# Designing a minibinder against RNA polymerase subunit sigma-24

The target is RNA polymerase subunit sigma-24 from Actinomycetes, possibly a single domain of it.

Target sequence: MGSGIEHEERFRRIYAANFEPLLAYAMRRVEQPEDAADVVADTFLVAWRRSRDLPPEAEVRLWLYGVARRVLANHHRAGARRDRLGDRLRQRIRFAVAVDPGSQVPERLTVQAALARLGKLDREVLMLTFWEGLEPREAAAVLRVSPAVVRSRLSRARARFRDLVGDDLGPPGHVLDVMPAGTWEEGR

Starting design, a 66-residue minibinder: SRKRRRLLRLAREEFRPNAERFIESGEATEAQRERYRAYIEELDRGMRILQRTGDREPLIDALARI

Predicted structure:
């Protein structure tokens, strides 16, 4: 009975329990589904390489979000670390995402446009607490800030988000009410 | 109007389903479920008011309580 078998079985449980939450996390933070697949694959590759040093199971999901956040930050850097396990996992996840496309892309762009107008930390605090459902202390652990910072940022981000959602981002005036549907640019 | 349709779609297709998925997950505590249920009630109320009267403010306020 080798410890390698127990580590492999533990990793499989962690993968199964956290794949969907982690994919949803990545999908909300990238423009292309294949980029989300890559983030998820790279995150689990880190977890596999550290399978002997993983945190307790109650903390693993928060740790995985922290890893994914770092992977996202390095996304454009294209750190050329490629191996066959990573390539196969990326391919598998990309295929799974392509087979079930389901969602309506235009509405996601509208939410992302409003969120993009927030500062990065404010946006992350909103996303982690509402879409990932994290309590302030949990979001603080992912972001490596204090819970007080998260609570303060959350309050401010909500007020700003209300203004952005309520404001159609157009110039004031009734002229737009008679024009055809479509995008228009602010005159600033 | 386009603004009314956009707000209704945002609430129905993005914010409400996300709250529902979280409530149904095995990860939520009962306190968290209660908060998300209250959020859904405020969204539904805001949508009803918007559809009946055209008043967008209750729905905007509800959306901002994320």
């Amino acid at each position: 009975m080798g410890s390698g078998i127990e580590h492999e079985e533990r990793f499989r449980r962690i993968y199964a329990a956290n794949f969907e939450p982690l994919l949803a996390y990545a999908m909300r933070r990238v423009e292309q589904p294949e980029d989300a697949a890559d983030v998820v694959a790279d995150t689990f590759l880190v977890a596999w390489r550290r399978s002997r040093d993983l945190p307790p199971e109650a903390e693993v999901r928060l740790w995985l979000y922290g890893v994914a956040r770092r992977v996202l930050a390095n996304h454009h850097r294209a750190g050329a670390r490629r191996d066959r396990l990573g390539d196969r996992l990326r391919q598998r996840i990309r295929f799974a995402v392509a087979v079930d496309p389901g969602s309506q892309v235009p509405e996601r762009l509208t939410v992302q446009a409003a969120l993009a107008r927030l500062g990065k930390l404010d946006r992350e605090v909103l996303m982690l607490t509402f879409w990932e459902g994290l309590e302030p202390r949990e979001a603080a652990a992912v972001l490596r800030v204090s819970p007080a910072v998260v609570r303060s940022r959350l309050s401010r981000a909500r007020a700003r988000f209300r203004d952005l959602v309520g404001d159609d981002l157009g110039p004031p005036g009734h002229v737009l009410d008679v024009m055809p549907a479509g995008t228009w640019e602010e005159g600033r | 109007s386009r603004k009314r349709r956009r707000l209704l779609r945002l609430a129905r297709e993005e914010f409400r389903p996300n709250a529902e998925r979280f409530i149904e997950s095995g990860e939520a505590t009962e306190a968290q479920r209660e908060r998300y249920r209250a959020y859904i009630e405020e969204l539904d109320r805001g949508m009803r008011i918007l559809q009946r009267t055209g008043d967008r403010e209750p729905l905007i306020d509800a959306l901002a309580r994320i």

Every structure and every outcome below is a computed prediction, and none has been tested at the bench.

## Helix 1 against F130 and W131

Problem: The starting design is the first working design. In its helix 1, F15 packs against the target's F130, W131 and F161, an aromatic and greasy patch. The first step makes one mutation, F15->L, which keeps the side chain hydrophobic but removes the ring. Does F15->L impair binding of this binder to the target?

Solution: Yes, binding is predicted to be impaired, and the working design stays as it was. The model finds no pose it trusts for the variant, so there are no new contacts to compare. Leucine is still greasy, so the contacts alone don't explain the loss.

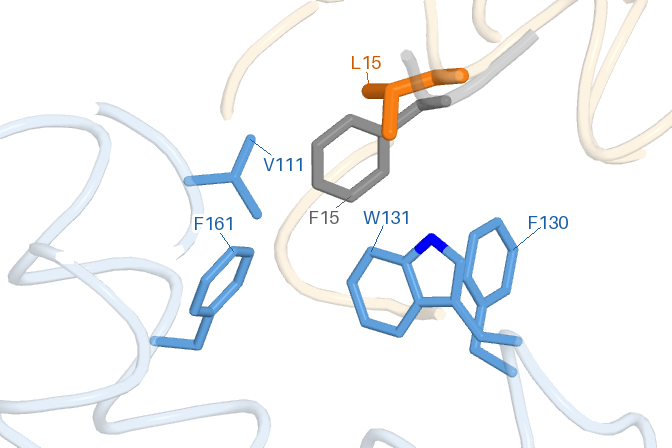
F15->L on binder helix 1, with the old side chain in gray, the new one in orange and the target's V111, F130, W131 and F161 in blue. Throughout, dashed lines are the polar contacts of just the one model drawn; the discussion ignores those that don't recur across predictions.

## Helix 3 alongside R162

Problem: On helix 3, the binder's I60 packs against the target's R162 and G166, while R65 makes only marginal contact with the target's R158. This step pairs I60->F/R65->S, putting a larger aromatic ring at one position and a small polar group at the other. In which direction does I60->F/R65->S push binding?

Solution: Downward, by prediction, and neither mutation is kept. The variant's placement on the target is too uncertain to read contacts from. Phenylalanine is bulkier than isoleucine and may not fit the same space beside R162, but the two mutations came together, so the loss can't be assigned to either.

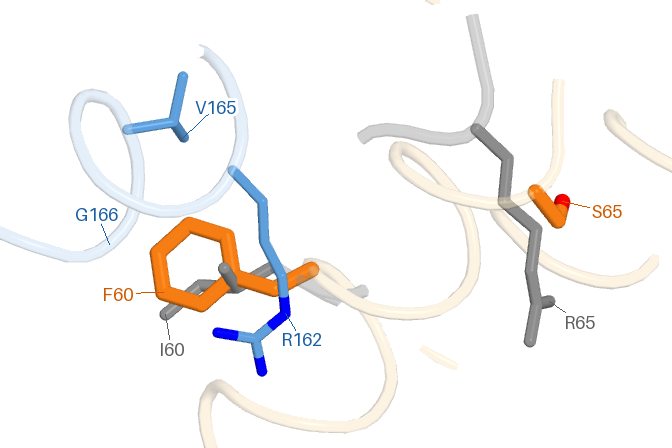
I60->F/R65->S on binder helix 3, near the target's R162, V165 and G166.

Problem: One turn earlier on the same helix, the binder's E57 forms a salt bridge with the target's R162. The mutation E57->K swaps the negative charge for a positive one. Tell me plainly whether E57->K helps or harms the binder's binding.

Solution: It harms it, the model predicts, and E57 stays in the working design. No reliable pose emerges for the variant. The likely reason is charge: a lysine here would face an arginine, turning an attraction into a repulsion.

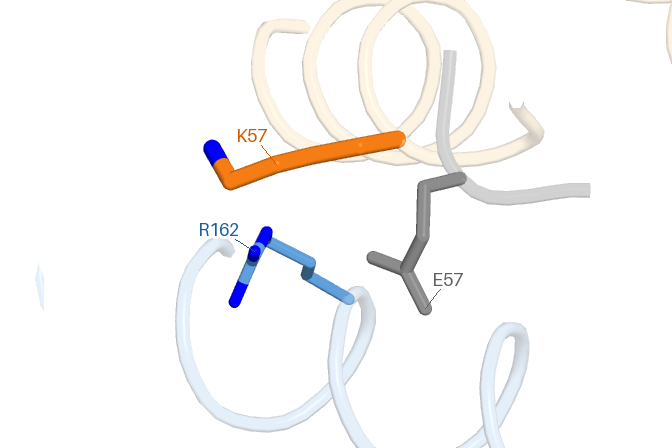
E57->K on binder helix 3, facing the target's R162.

## Helix 2 and the C-terminal end

Problem: On helix 2, the binder's Y39 packs against the target's F130, ring near ring. The mutation Y39->I keeps a hydrophobic side chain but gives up the aromatic ring and its hydroxyl. What happens to binding of the target when the binder carries Y39->I?

Solution: Binding probably deteriorates, so Y39 remains. The model can't place this variant with confidence. Isoleucine is smaller and has no ring, so it may cover F130 less well than tyrosine does.

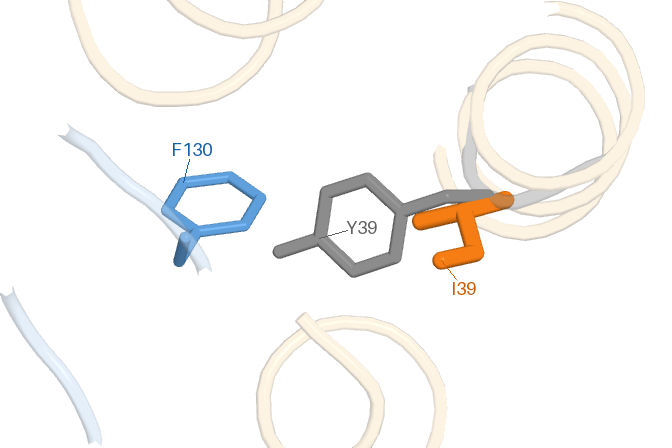
Y39->I on binder helix 2, beside the target's F130.

Problem: This step changes three places at once: R35->H/A64->Q/I66->M. R35, on helix 2, forms a salt bridge with the target's E135. A64, on helix 3, packs against the target's R162. I66, at the C-terminal end, packs against L126, F130, W131 and F161 of the target, and its backbone hydrogen-bonds to R158. Is the R35->H/A64->Q/I66->M variant worse at binding the target than the working design?

Solution: Yes, it is predicted to be worse, and all three mutations are dropped. Again there is no dependable pose to inspect. Histidine is less reliably charged than arginine, so a weaker pairing with E135 is one possible cause, but the step can't separate it from the other two changes.

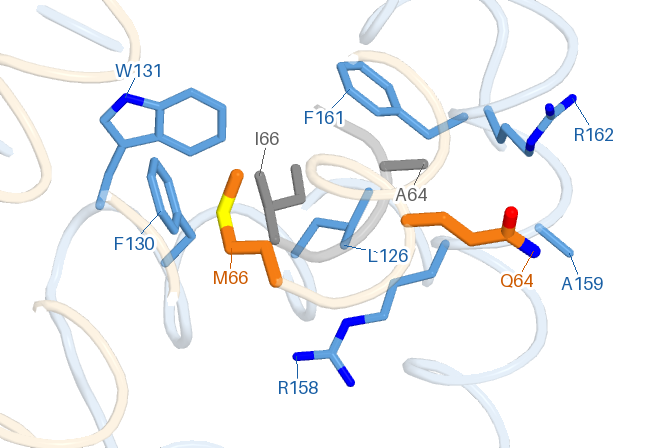
A64->Q and I66->M near the binder's C-terminus, with the target's L126, F130, W131, R158, A159, F161 and R162.

## N18 and position 32 near the 130s loop

Problem: Back on helix 1, the side chain of the binder's N18 hydrogen-bonds to the backbone of the target's F130 and packs against F130 and W131. The mutation N18->R replaces this compact, neutral side chain with a long, positively charged one. In what direction, if any, would N18->R move binding to the target?

Solution: Downward, according to the prediction, and N18 is retained. The variant has no well-defined pose. Arginine is much larger than asparagine, and it may be too big for a spot that is already in close contact with two aromatic residues.

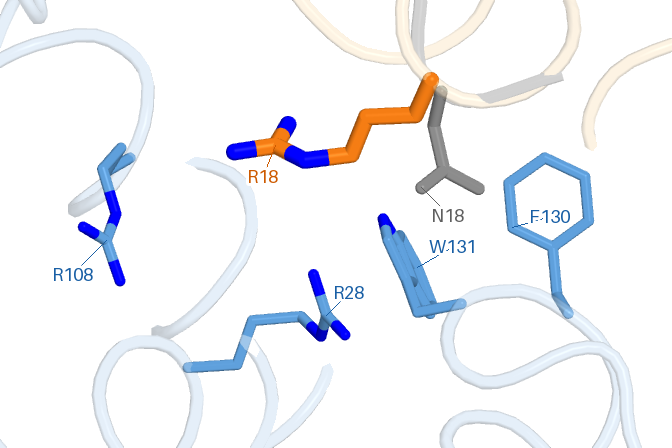
N18->R on binder helix 1, near the target's R28, R108, F130 and W131.

Problem: On helix 2, the side chain of the binder's Q32 hydrogen-bonds to the backbone of the target's G133 and also to E135. The mutation Q32->R exchanges a neutral polar group for a longer, positively charged one. Does Q32->R impair binding of this binder to the target?

Solution: No, it improves predicted binding, and by a large margin, so R32 enters the working design. R32 keeps the hydrogen bond to the backbone of G133, though the one to E135 is no longer seen. Elsewhere, L7 now packs against the target's V165 and R21 hydrogen-bonds to the backbone of W131, while F15 and N18 lose their packing on W131 and E27 loses its packing on R61. The target has several acidic residues along this stretch, including E132, E135 and E138, so a positive charge probably suits the neighborhood.

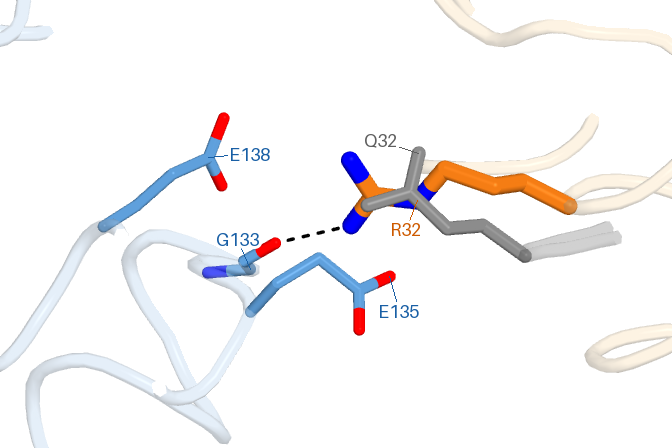
Q32->R on binder helix 2, with the target's G133, E135 and E138.

## From the N-terminal turn to the far end

Problem: On helix 3, the binder's L63 makes only slight contact with the target's F161. The mutation L63->I keeps the size and greasiness and changes only the branching. In which direction does L63->I push binding?

Solution: Downward, the model expects, so L63 stays. I63 grazes F161 much as leucine did, but the whole pose shifts. E14 gains a salt bridge with the target's R108, and N18 and F22 gain packing on W131, while L7 loses V165. These contacts don't explain the worse result.

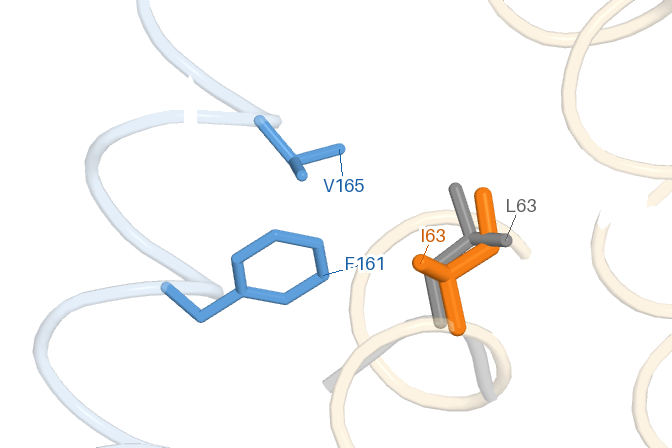
L63->I on binder helix 3, near the target's F161 and V165.

Problem: This step combines R6->W/F15->Y/R32->E. In the working design, R6 on helix 1 has light contact with the target's V165 and D168, F15 packs against V111, F130 and F161, and R32 hydrogen-bonds to the backbone of G133. Tell me plainly whether R6->W/F15->Y/R32->E helps or harms the binder's binding.

Solution: It harms it, with a large predicted loss, and none of the three is carried forward. No trustworthy pose is available. R32->E puts a negative charge near the target's acidic residues, which may well contribute, but the other two mutations can't be ruled out.

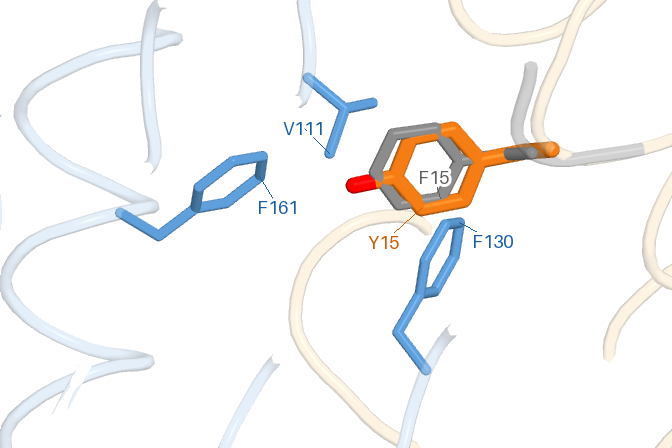
F15->Y on binder helix 1, with the target's V111, F130 and F161.

## E14 and the 109 to 111 backbone

Problem: On helix 1, the side chain of the binder's E14 hydrogen-bonds to the backbone of the target's L109, T110 and V111, and also packs against V111. R56, on helix 3, only skims G166. The step is E14->D/R56->M. What happens to binding of the target when the binder carries E14->D/R56->M?

Solution: Binding probably deteriorates, and by a lot, so the working design keeps both original residues. The variant's pose is not confident. Aspartate has the same charge as glutamate on a shorter side chain, so it may not reach the same backbone. R56->M came along with it, so this remains a suspicion.

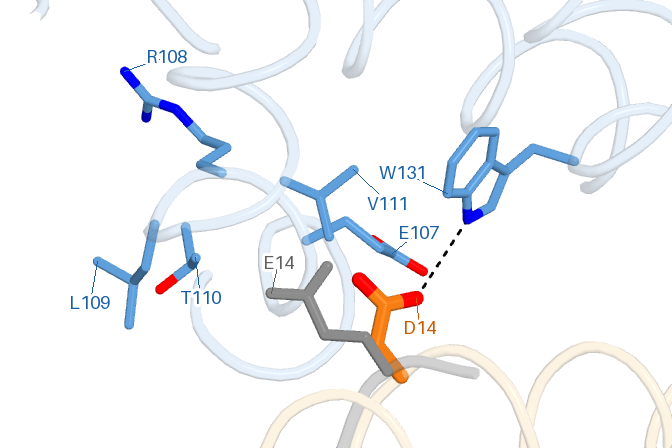
E14->D on binder helix 1, near the target's E107, R108, L109, T110, V111 and W131.

Problem: E14->D appears again here, now with different partners: L7->Y/E14->D/I60->Q. L7, on helix 1, packs against the target's V165, E14 holds the backbone contacts just described, and I60, on helix 3, packs against R162 and G166. Is the L7->Y/E14->D/I60->Q variant worse at binding the target than the working design?

Solution: Yes, it is predicted to be far worse, and all three are left out. The model offers no firm pose. The shorter aspartate may matter again, and glutamine puts a polar group where isoleucine made greasy contact, but the step doesn't isolate either effect.

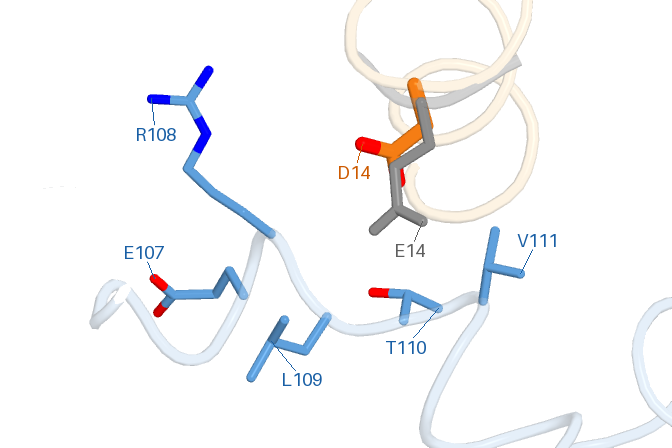
E14->D on binder helix 1, near the target's E107, R108, L109, T110 and V111.

## The helix 1 face and the first loop

Problem: F15->L returns, this time in a background with R32 and with two companions: F15->L/E27->D/A31->S. F15 packs against the target's V111, F130 and F161. E27, in the loop after helix 1, forms a salt bridge with R61, and A31, on helix 2, has no steady contact with the target. In what direction, if any, would F15->L/E27->D/A31->S move binding to the target?

Solution: Upward, by prediction, and all three mutations join the working design. L15 packs against V111, F130 and W131, D27 keeps the salt bridge with R61, and S31 comes just within reach of E135. E14 gains a hydrogen bond to T110, and N18 and F22 now pack against W131. Since F15->L alone fared worse in the starting design, its effect may depend on the surrounding residues, and no single mutation here can take the credit.

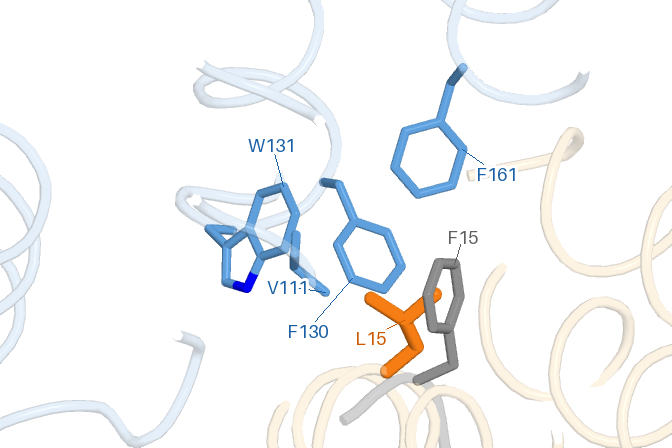
F15->L on binder helix 1, with the target's V111, F130, W131 and F161.

Problem: This step pairs F22->M/Y36->F. F22, near the end of helix 1, packs against the target's W131, E132 and G133. Y36, on helix 2, packs against F130, and its side chain hydrogen-bonds to the backbone of T129 and F130. Does F22->M/Y36->F impair binding of this binder to the target?

Solution: No, it is predicted to improve binding, and both mutations are carried forward. M22 still packs against W131. F36 gives up the hydrogen bonds, which need the hydroxyl, but packs against F130 and G133. R35 gains a hydrogen bond to the backbone of G133, while L10 loses its packing on V111 and R32 its salt bridge with E138. F36 may suit this greasy spot well enough to make up for the lost hydroxyl, though the pair was tested only together.

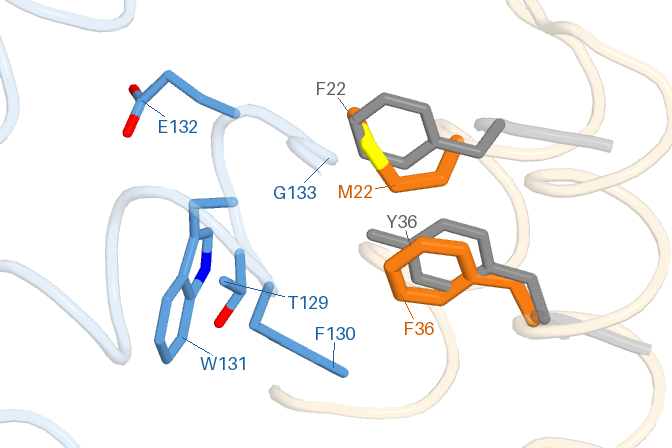
F22->M/Y36->F on binder helices 1 and 2, with the target's T129, F130, W131, E132 and G133.

## Helix 1 near D168 and R28

Problem: Near the start of helix 1, the binder's R6 packs against the target's D168 and forms a salt bridge with it. The mutation R6->L removes the charge and leaves a greasy side chain. In which direction does R6->L push binding?

Solution: Nowhere; predicted binding stays about level, and the working design keeps R6. L6 has no steady contact with the target. The salt bridge with D168 therefore seems to add little to the predicted binding.

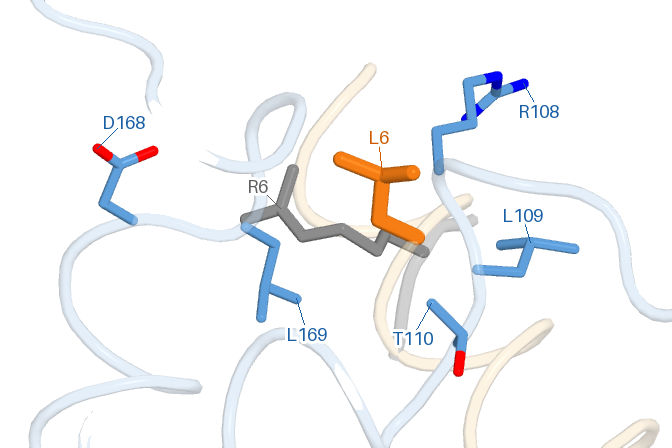
R6->L on binder helix 1, near the target's R108, L109, T110, D168 and L169.

Problem: Further along helix 1, the side chain of the binder's R21 hydrogen-bonds to the backbone of the target's W131, but its positive charge also sits close to that of R28. The mutation R21->K keeps the charge on a different side chain. Tell me plainly whether R21->K helps or harms the binder's binding.

Solution: Neither, really; the model puts the two about level, and R21 stays. K21 makes no steady contact with the target. Losing the hydrogen bond may be offset by less crowding of like charges near R28, but the contacts don't settle it.

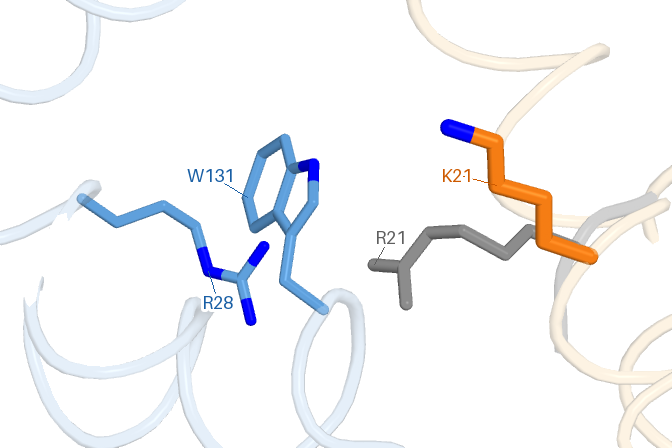
R21->K on binder helix 1, near the target's R28 and W131.

## The best design

The best design is the working design with F15->L, F22->M, E27->D, A31->S, Q32->R and Y36->F, and its predicted binding is far better than that of the starting design.

Best design: SRKRRRLLRLAREELRPNAERMIESGDATESRRERFRAYIEELDRGMRILQRTGDREPLIDALARI

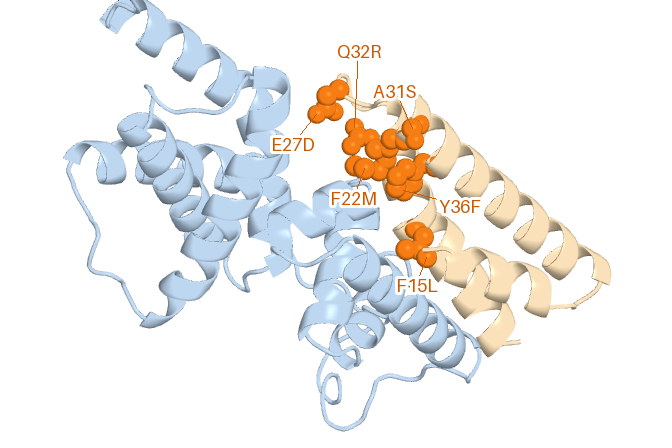
The whole predicted complex, with the target in pale blue, the binder in pale orange and the side chains that differ from the starting design as orange spheres.

## What this target wants from a binder

The predictions favor a greasy face set against the target's F130, W131 and F161. In the best design, L15, M22, F36, Y39 and I66 supply it. Y39 should probably stay aromatic, since isoleucine fared worse there. Leucine at 15 depends on context: it lost alone in the starting design but was part of a winning group later. N18 is best kept small and neutral, with its hydrogen bond to the backbone of F130.

Around the target's G133 and E135, they favor positive charge on the binder. R32 brought the clearest single gain, and R35 pairs with E135. Near the target's R162 they favor the opposite: E57 should stay acidic, because lysine there was harmful, and D61 makes the same kind of salt bridge, though it was never varied. I60 beside them looks best left as a mid-sized greasy residue, although both replacements were tried only in company.

E14 appears to need its full length, since both groups containing aspartate there did much worse, but neither group proves it. R6 and R21 are more forgiving, as changing either left predicted binding about level.

What to avoid, on these predictions, is a positive charge facing R162, a negative one near E135, and a bulky charged side chain at position 18.